Student: The target is a methylated-DNA-[protein]-cysteine S-methyltransferase DNA binding domain-containing protein from Actinomycetota, with this sequence: MTPAPPGFHPHPDPTDLTPFQQAVVGVVTTLRKGEVATYAEVADDAGHPGAGQAVANVLRRVPDLPWWRVVPAGGRLYRTHAPTQAPLLRAEGVELTEDTTGRLHVDVG

The starting design is a 68-residue minibinder: SEEEKEAEAIAQEKFNVFAEYAKVAKKRGPKSIAKMKKRFESAKETIKETATTKQIKEFIKKFEAYMQ

Folding the sequences together gives this model.
């Protein structure tokens, strides 16, 4: 059972995805335990460089994706996501650090 | 049974999303294809956890055939 991301609002018919959205789902489902990718990396691999917001939209609408493995550029977790996302990443062995503003970061290499 | 039909539909949907990723990788060239293949090999464990053994075998066969 996969926990839902903040703001999750599932698409009534998940088969009604565009080819790009399907490619995004394909990329994200390949991320394994302990692996992270940025929204920009996912968008680029799915064929639309610069479409990171569109990736975020897919993650809010398609159930059962490992959404916690997708992070913002630089690895800084959104405040809305960090309370749910950080424990999930830690459980997978991903190291998190706190910056001087109190925000959590994942090393994205 | 109705459960088997639903499980088959889920497996088909997963194949379709990987097929779309594969189409993009083929258009972008050999580096993108290699990256996608590495990710697919890495994802097999997670796929095994979410589908029956029969569904996993069919999914892997379809995906590998598509990649030829």
């Amino acid at each position: 059972m996969t926990p839902a991301p903040p703001g999750f609002h599932p698409h009534p018919d998940p088969t009604d995805l565009t080819p790009f959205q399907q490619a995004v789902v394909g990329v994200v489902t390949t991320l394994r335990k302990g692996e992270v990718a940025t929204y920009a990396e996912v968008a680029d691999d799915a064929g639309h460089p610069g479409a990171g917001q569109a990736v975020a939209n897919v993650l809010r609408r398609v159930p059962d994706l490992p959404w916690w493995r997708v992070v913002p550029a630089g690895g800084r977790l959104y405040r809305t996501h960090a309370p749910t996302q950080a424990p999930l990443l830690r459980a997978e062995g991903v190291e998190l650090t706190e910056d001087t503003t109190g925000r959590l970061h994942v090393d994205v290499g | 049974s109705e459960e088997e039909k639903e499980a088959e539909a889920i497996a088909q949907e997963k194949f379709n999303v990987f097929a779309e990723y594969a189409k993009v990788a083929k258009k972008r060239g050999p580096k993108s294809i290699a990256k996608m293949k590495k990710r697919f090999e890495s994802a097999k464990e997670t796929i095994k956890e979410t589908a029956t053994t029969k569904q996993i075998k069919e999914f892997i066969k379809k995906f590998e055939a598509y990649m030829q």

How does it sit on the target?

Tutor: Its three helices have no reliable placement there. All structures and effects here come from computational prediction, with nothing measured in a lab. Each trial mutates the best design so far, the template, and is compared with it.

Student: What comes of methionine in place of the binder's Phe18, with isoleucine in place of Glu20?

Tutor: The pair is predicted to impair binding. The first helix gives up an aromatic ring and a negative charge, but neither version docks reliably, so contacts can't explain the result.

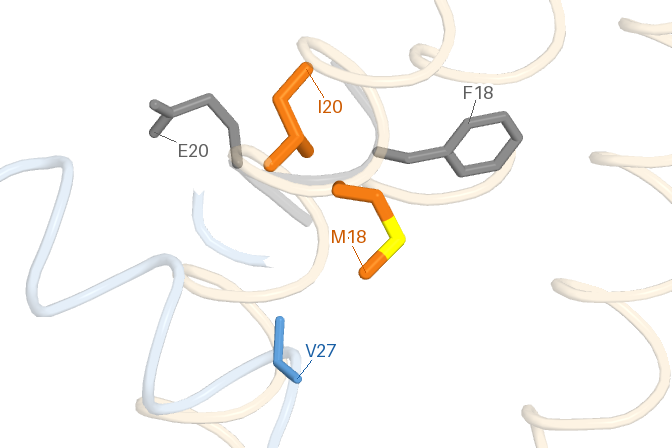
Methionine in place of Phe18 and isoleucine in place of Glu20 near target Val27, with the old binder overlaid on the new pose, old side chains gray, new ones orange and target residues blue. Throughout, dashed lines are the polar contacts of just the one model drawn; a bond that most other predictions lack is treated as absent in the text.

Student: And leucine in place of Val17, with arginine in place of Tyr21?

Tutor: Computed binding goes down. One mutation enlarges a hydrophobic side chain and the other trades a ring for a positive charge. With no dependable pose, and both made together, I can't blame either.

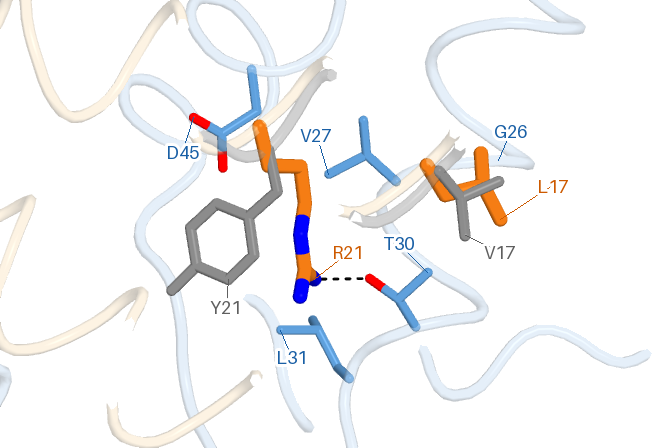
Leucine in place of Val17 and arginine in place of Tyr21, with target Val27, Thr30 and Asp45 and the old binder overlaid on the new pose.

Student: What about alanine in place of Glu20, alone?

Tutor: That is computed to be unfavorable. Alanine generally suits a helix, but it doesn't make up for the glutamate here, and the binder's position stays uncertain.

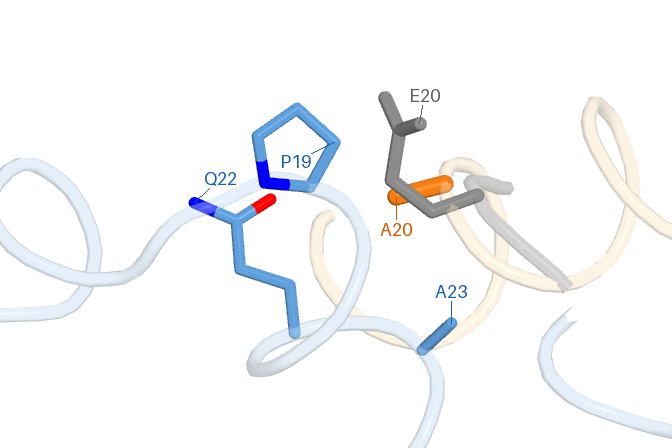
Alanine in place of Glu20, with target Pro19, Gln22 and Ala23.

Student: How about asparagine in place of Val17, plus glutamine in place of Ser42?

Tutor: These mutations are predicted to impair binding. They put polar amides on the first and second helices, and there is still no trustworthy interface to interpret.

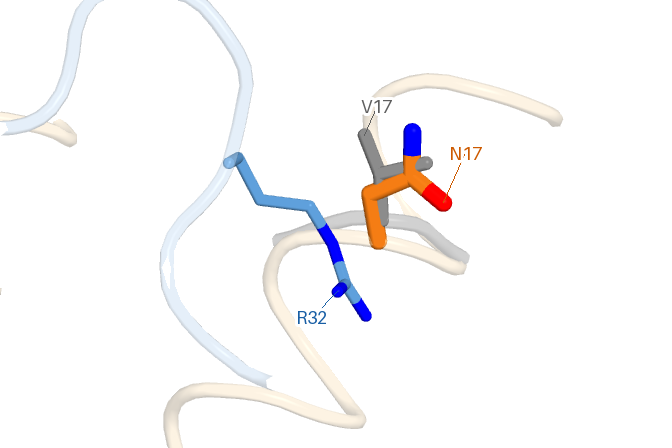
Asparagine in place of Val17, with target Arg32 and the old binder overlaid on the new pose.

Student: What does aspartate in place of Arg28 do?

Tutor: It lowers computed binding. A long, positive side chain late in the first helix becomes short and negative. That might suit the target's acidic residues poorly, though without a settled pose this is conjecture.

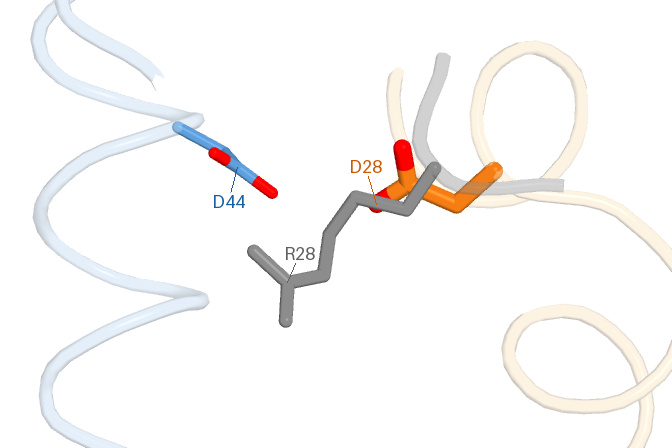
Aspartate in place of Arg28, with target Asp44 and the old binder overlaid on the new pose.

Student: And histidine in place of Lys35?

Tutor: It is computed to be unfavorable, so the starting design remains the template. Histidine is shorter than lysine and mostly neutral, so reach or charge may matter at this spot on the second helix. Neither version gives reliable contacts to check.

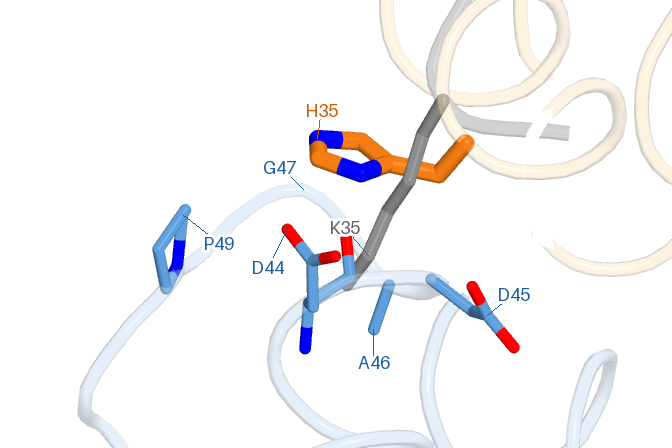
Histidine in place of Lys35, with target Asp44, Asp45 and Ala46 and the old binder overlaid on the new pose.

Student: What happens with leucine in place of Ala43?

Tutor: Computed binding goes up sharply, and this becomes the template. The binder now takes a definite position, with Leu43 on its second helix just grazing target Thr29 and Thr30. Such light contact hardly explains so large a gain. Perhaps the bigger hydrophobic side chain fills space between the helices and steadies the binding face.

In this pose, the binder's Val17 rests against target Gln22, Val25 and Gly26, while its Lys35 and Arg39 form salt bridges with target Glu41 and Asp45.

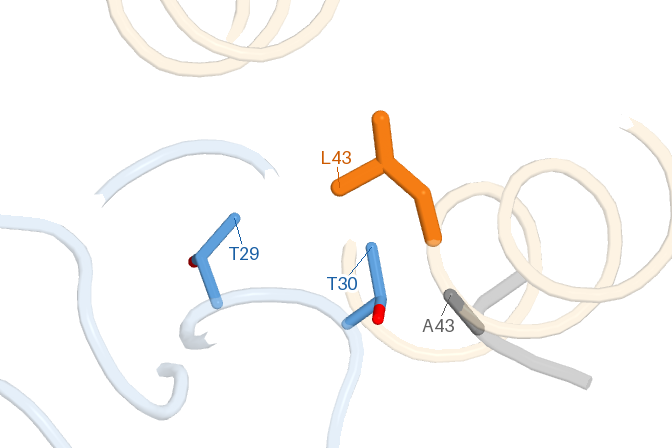
Leucine in place of Ala43, with target Thr29 and Thr30.

Student: On that template, how does arginine in place of Lys35 fare?

Tutor: It is predicted to impair binding. Lysine pairs with target Glu41 and Asp45, whereas arginine pairs with Asp44 and Asp45. The binder's Arg28 shifts its packing from target Asp44 to Gly47, and its Val17 and Glu20 lose contact with target Gln22 and Ala23, respectively. The charge is unchanged, so I infer that arginine's broader tip disturbs the fit of the first helix.

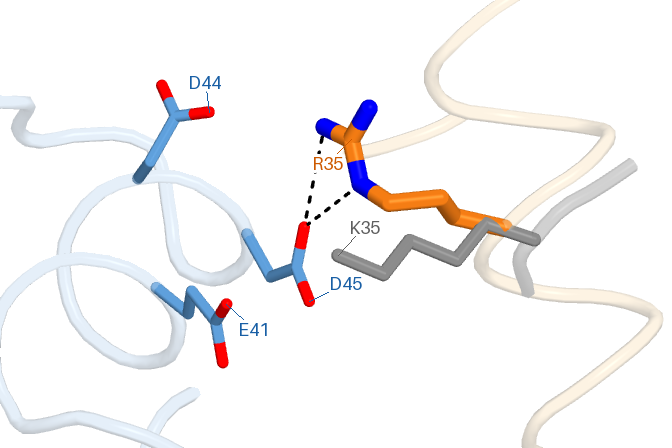
Arginine in place of Lys35, with target Glu41, Asp44 and Asp45.

Student: What about threonine in place of Ile10 and glutamate in place of Arg39?

Tutor: Computed binding drops steeply, and the pose becomes uncertain. Ile10 has no consistent target contact in the template. Arg39, however, lies against target Val27 and Thr30, hydrogen-bonds to Thr30, and pairs with Glu41 and Asp45. Glutamate would face those acids with a like charge, making it the likelier cause, although this trial doesn't isolate it.

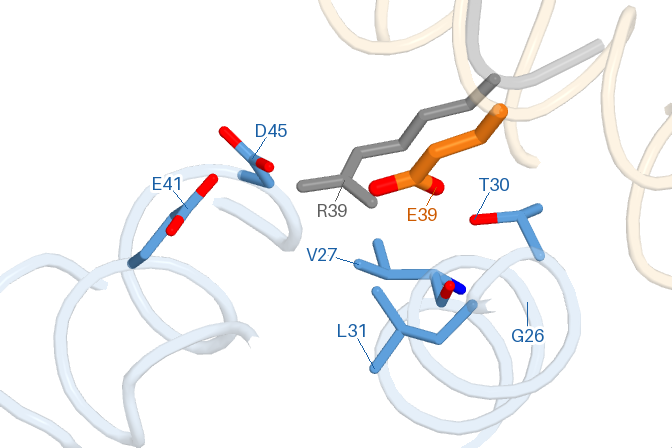
Glutamate in place of Arg39, overlaid on the template's pose, with target Val27, Thr30, Glu41 and Asp45.

Student: And leucine in place of Lys14, with asparagine in place of Thr46?

Tutor: That is computed to be strongly unfavorable, and reliable docking is lost. In the template, Lys14 only brushes target Thr29, and Thr46 lightly meets Thr29 and Arg32. These contacts don't account for so large an effect, and either mutation could be responsible.

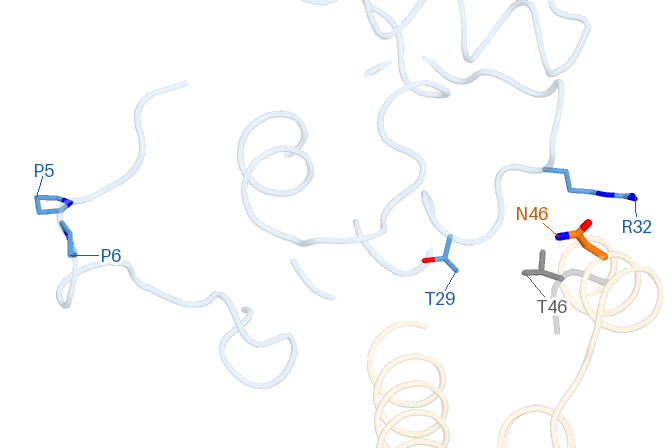
Asparagine in place of Thr46, with target Pro5, Pro6, Thr29 and Arg32.

Student: What comes of tyrosine in place of Val17 and tryptophan in place of Thr50?

Tutor: Computed binding is essentially unchanged, so the template stays. Tyr17 keeps valine's contacts with target Gln22 and Val25 and exchanges Gly26 for Leu17. Trp50 reaches target Pro5, where threonine had no regular partner. The binder's Lys14 gains a hydrogen bond to target Thr29, while its Glu20 leaves target Ala23. Bigger side chains can reach new surface without any predicted benefit.

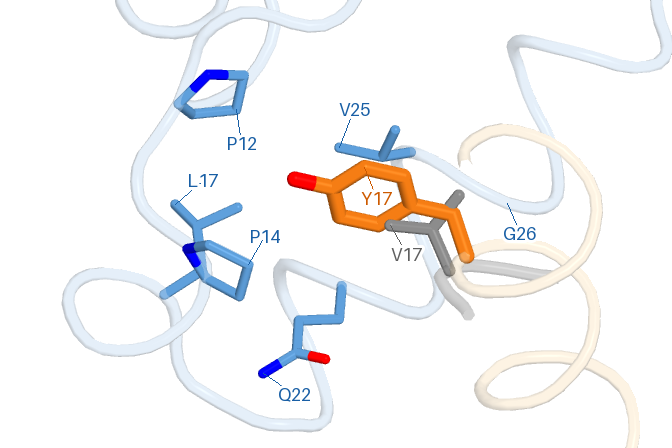
Tyrosine in place of Val17, with target Leu17, Gln22, Val25 and Gly26.

Student: What if leucine in place of Lys14 is combined with glutamate in place of Arg39?

Tutor: Together they are predicted to impair binding severely. The binder again has no clear placement. Losing Arg39's hydrogen bond and salt bridges plausibly costs more than losing Lys14's faint contact with target Thr29. Still, each mutation also appears in another badly impaired pair, so neither is cleared.

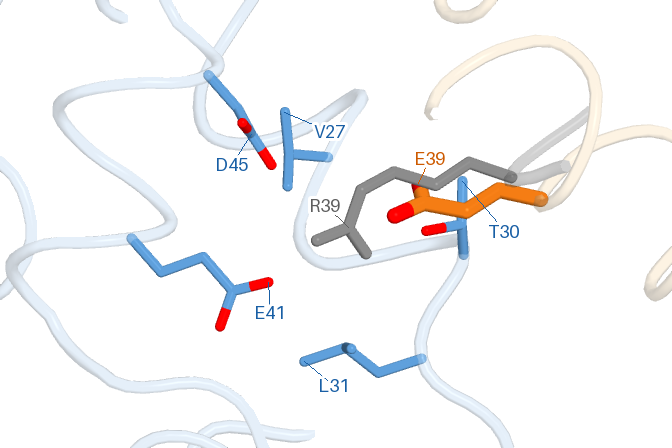
Glutamate in place of Arg39, overlaid on the template's pose, with target Thr30, Leu31, Glu41 and Asp45.

Student: How about phenylalanine in place of Glu13, with alanine in place of Met36?

Tutor: The pair is predicted to improve binding, and both mutations join the template. Glu13 has no lasting target contact, but Phe13 settles against target Val25. The binder's Gln12 and Phe15 also meet target Phe8, and its Asn16 hydrogen-bonds to that residue's backbone. Position 36 has no steady contact before or after. Covering a hydrophobic valine with a ring is a plausible source of the gain, though Ala36 could help indirectly.

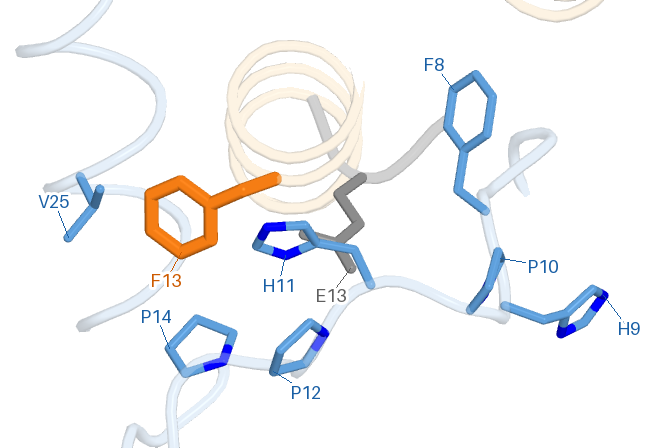
Phenylalanine in place of Glu13, with target Phe8, Pro14 and Val25.

Student: And phenylalanine in place of Leu43, with isoleucine in place of Phe59?

Tutor: Computed binding goes down a long way. Leu43 sits against target Thr29 in this template, while Phe43 only skims Thr30. On the third helix, Phe59 lies along target Pro6, Gly7 and Phe8, and Ile59 holds none of them. The binder's Gln12, Phe15 and Asn16 lose Phe8 too. A ring may be too bulky at 43, isoleucine too short at 59, or both.

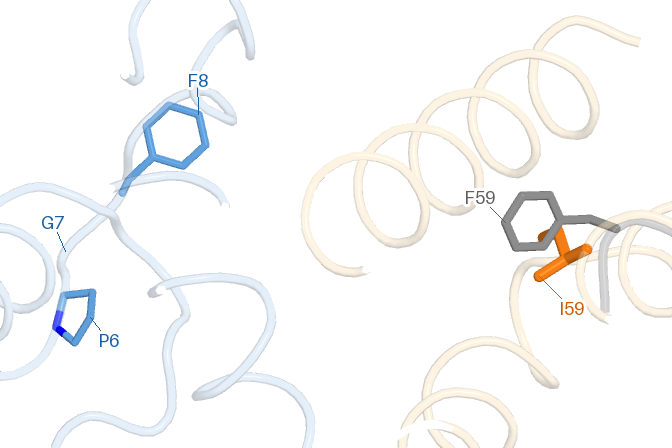
Isoleucine in place of Phe59, with target Pro6, Gly7 and Phe8.

Student: What about alanine in place of Val17 and proline in place of Thr53?

Tutor: That is computed to be favorable, and both are carried forward. Ala17 retains target Gln22 and Val25 but gives up Gly26, which the binder's Phe18 now covers. Phe13 extends to target Leu17 and Val62, while the contacts of Gln12, Phe15 and Asn16 with target Phe8 disappear.

The smaller side chain may let the neighboring rings move closer. Position 53 has no consistent target contact either way, but proline could suit the start of the third helix, so the credit can't be assigned.

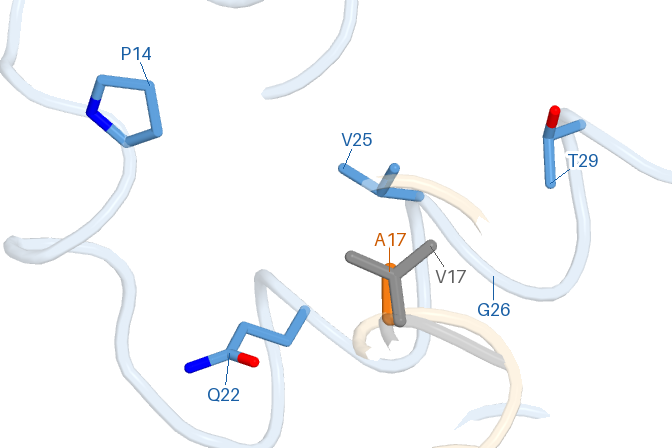
Alanine in place of Val17, with target Gln22, Val25 and Gly26.

Student: What does threonine in place of Phe18 do?

Tutor: It is predicted to impair binding greatly, so Phe18 stays. The ring lies over target Gly26 and Thr30, and with threonine the binder has no dependable pose. Glycine leaves a shallow hollow on the target helix, which a ring can probably fill better than a short polar side chain. The ring may also support the binder's own fold.

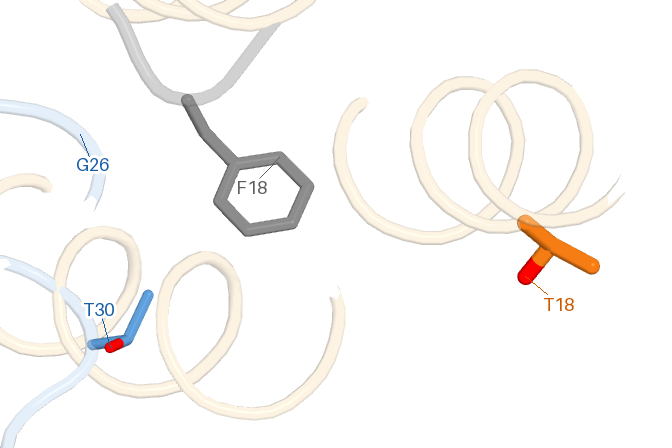
Threonine in place of Phe18, overlaid on the template's pose, with target Gly26 and Thr30.

Student: Which design ranks highest overall?

Tutor: The one carrying Phe13, Ala17, Ala36, Leu43 and Pro53. It has a confidently modelled interface and far better predicted binding than the start. Its sequence is: SEEEKEAEAIAQFKFNAFAEYAKVAKKRGPKSIAKAKKRFESLKETIKETATPKQIKEFIKKFEAYMQ

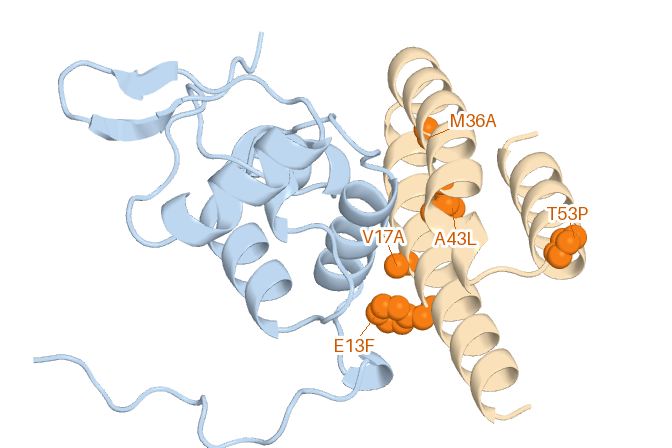
The whole final complex, with the target pale blue, the binder pale orange and side chains that differ from the start as orange spheres.

Student: So what does this target want from a binder?

Tutor: The predictions favor a largely hydrophobic first helix against the target helix running through Gln22 to Thr30. The binder's Phe13 meets target Pro14, Leu17, Val25 and Val62, and its Phe18 covers Gly26 and Thr30. Beside them, a small residue at 17 appears to fit well, though tyrosine is tolerated in one pairing. Further along, binder Glu20 rests on target Gln22 and Ala23, Tyr21 on Ala23, Val27 and Asp45, and Val24 on Ala46.

They also favor positive side chains facing the target's acidic patch: binder Arg28 at Asp44, and Lys35 and Arg39 at Asp45, with Arg39 also hydrogen-bonding to target Thr30. On the second helix, leucine at 43, beside target Thr30, gives the clearest gain from a single mutation. Nearby, binder Ser42, Glu45 and Thr46 gather around target Arg32, with Glu45 forming a salt bridge to it and Thr46 hydrogen-bonding to the backbone of target Thr29.

The predictions argue against threonine at binder position 18, alanine at 20, aspartate at 28, and histidine or even arginine at 35. On the evidence of paired mutations only, they also discourage glutamate at 39, a ring at 43, and replacing Lys14, Tyr21, Thr46 or Phe59.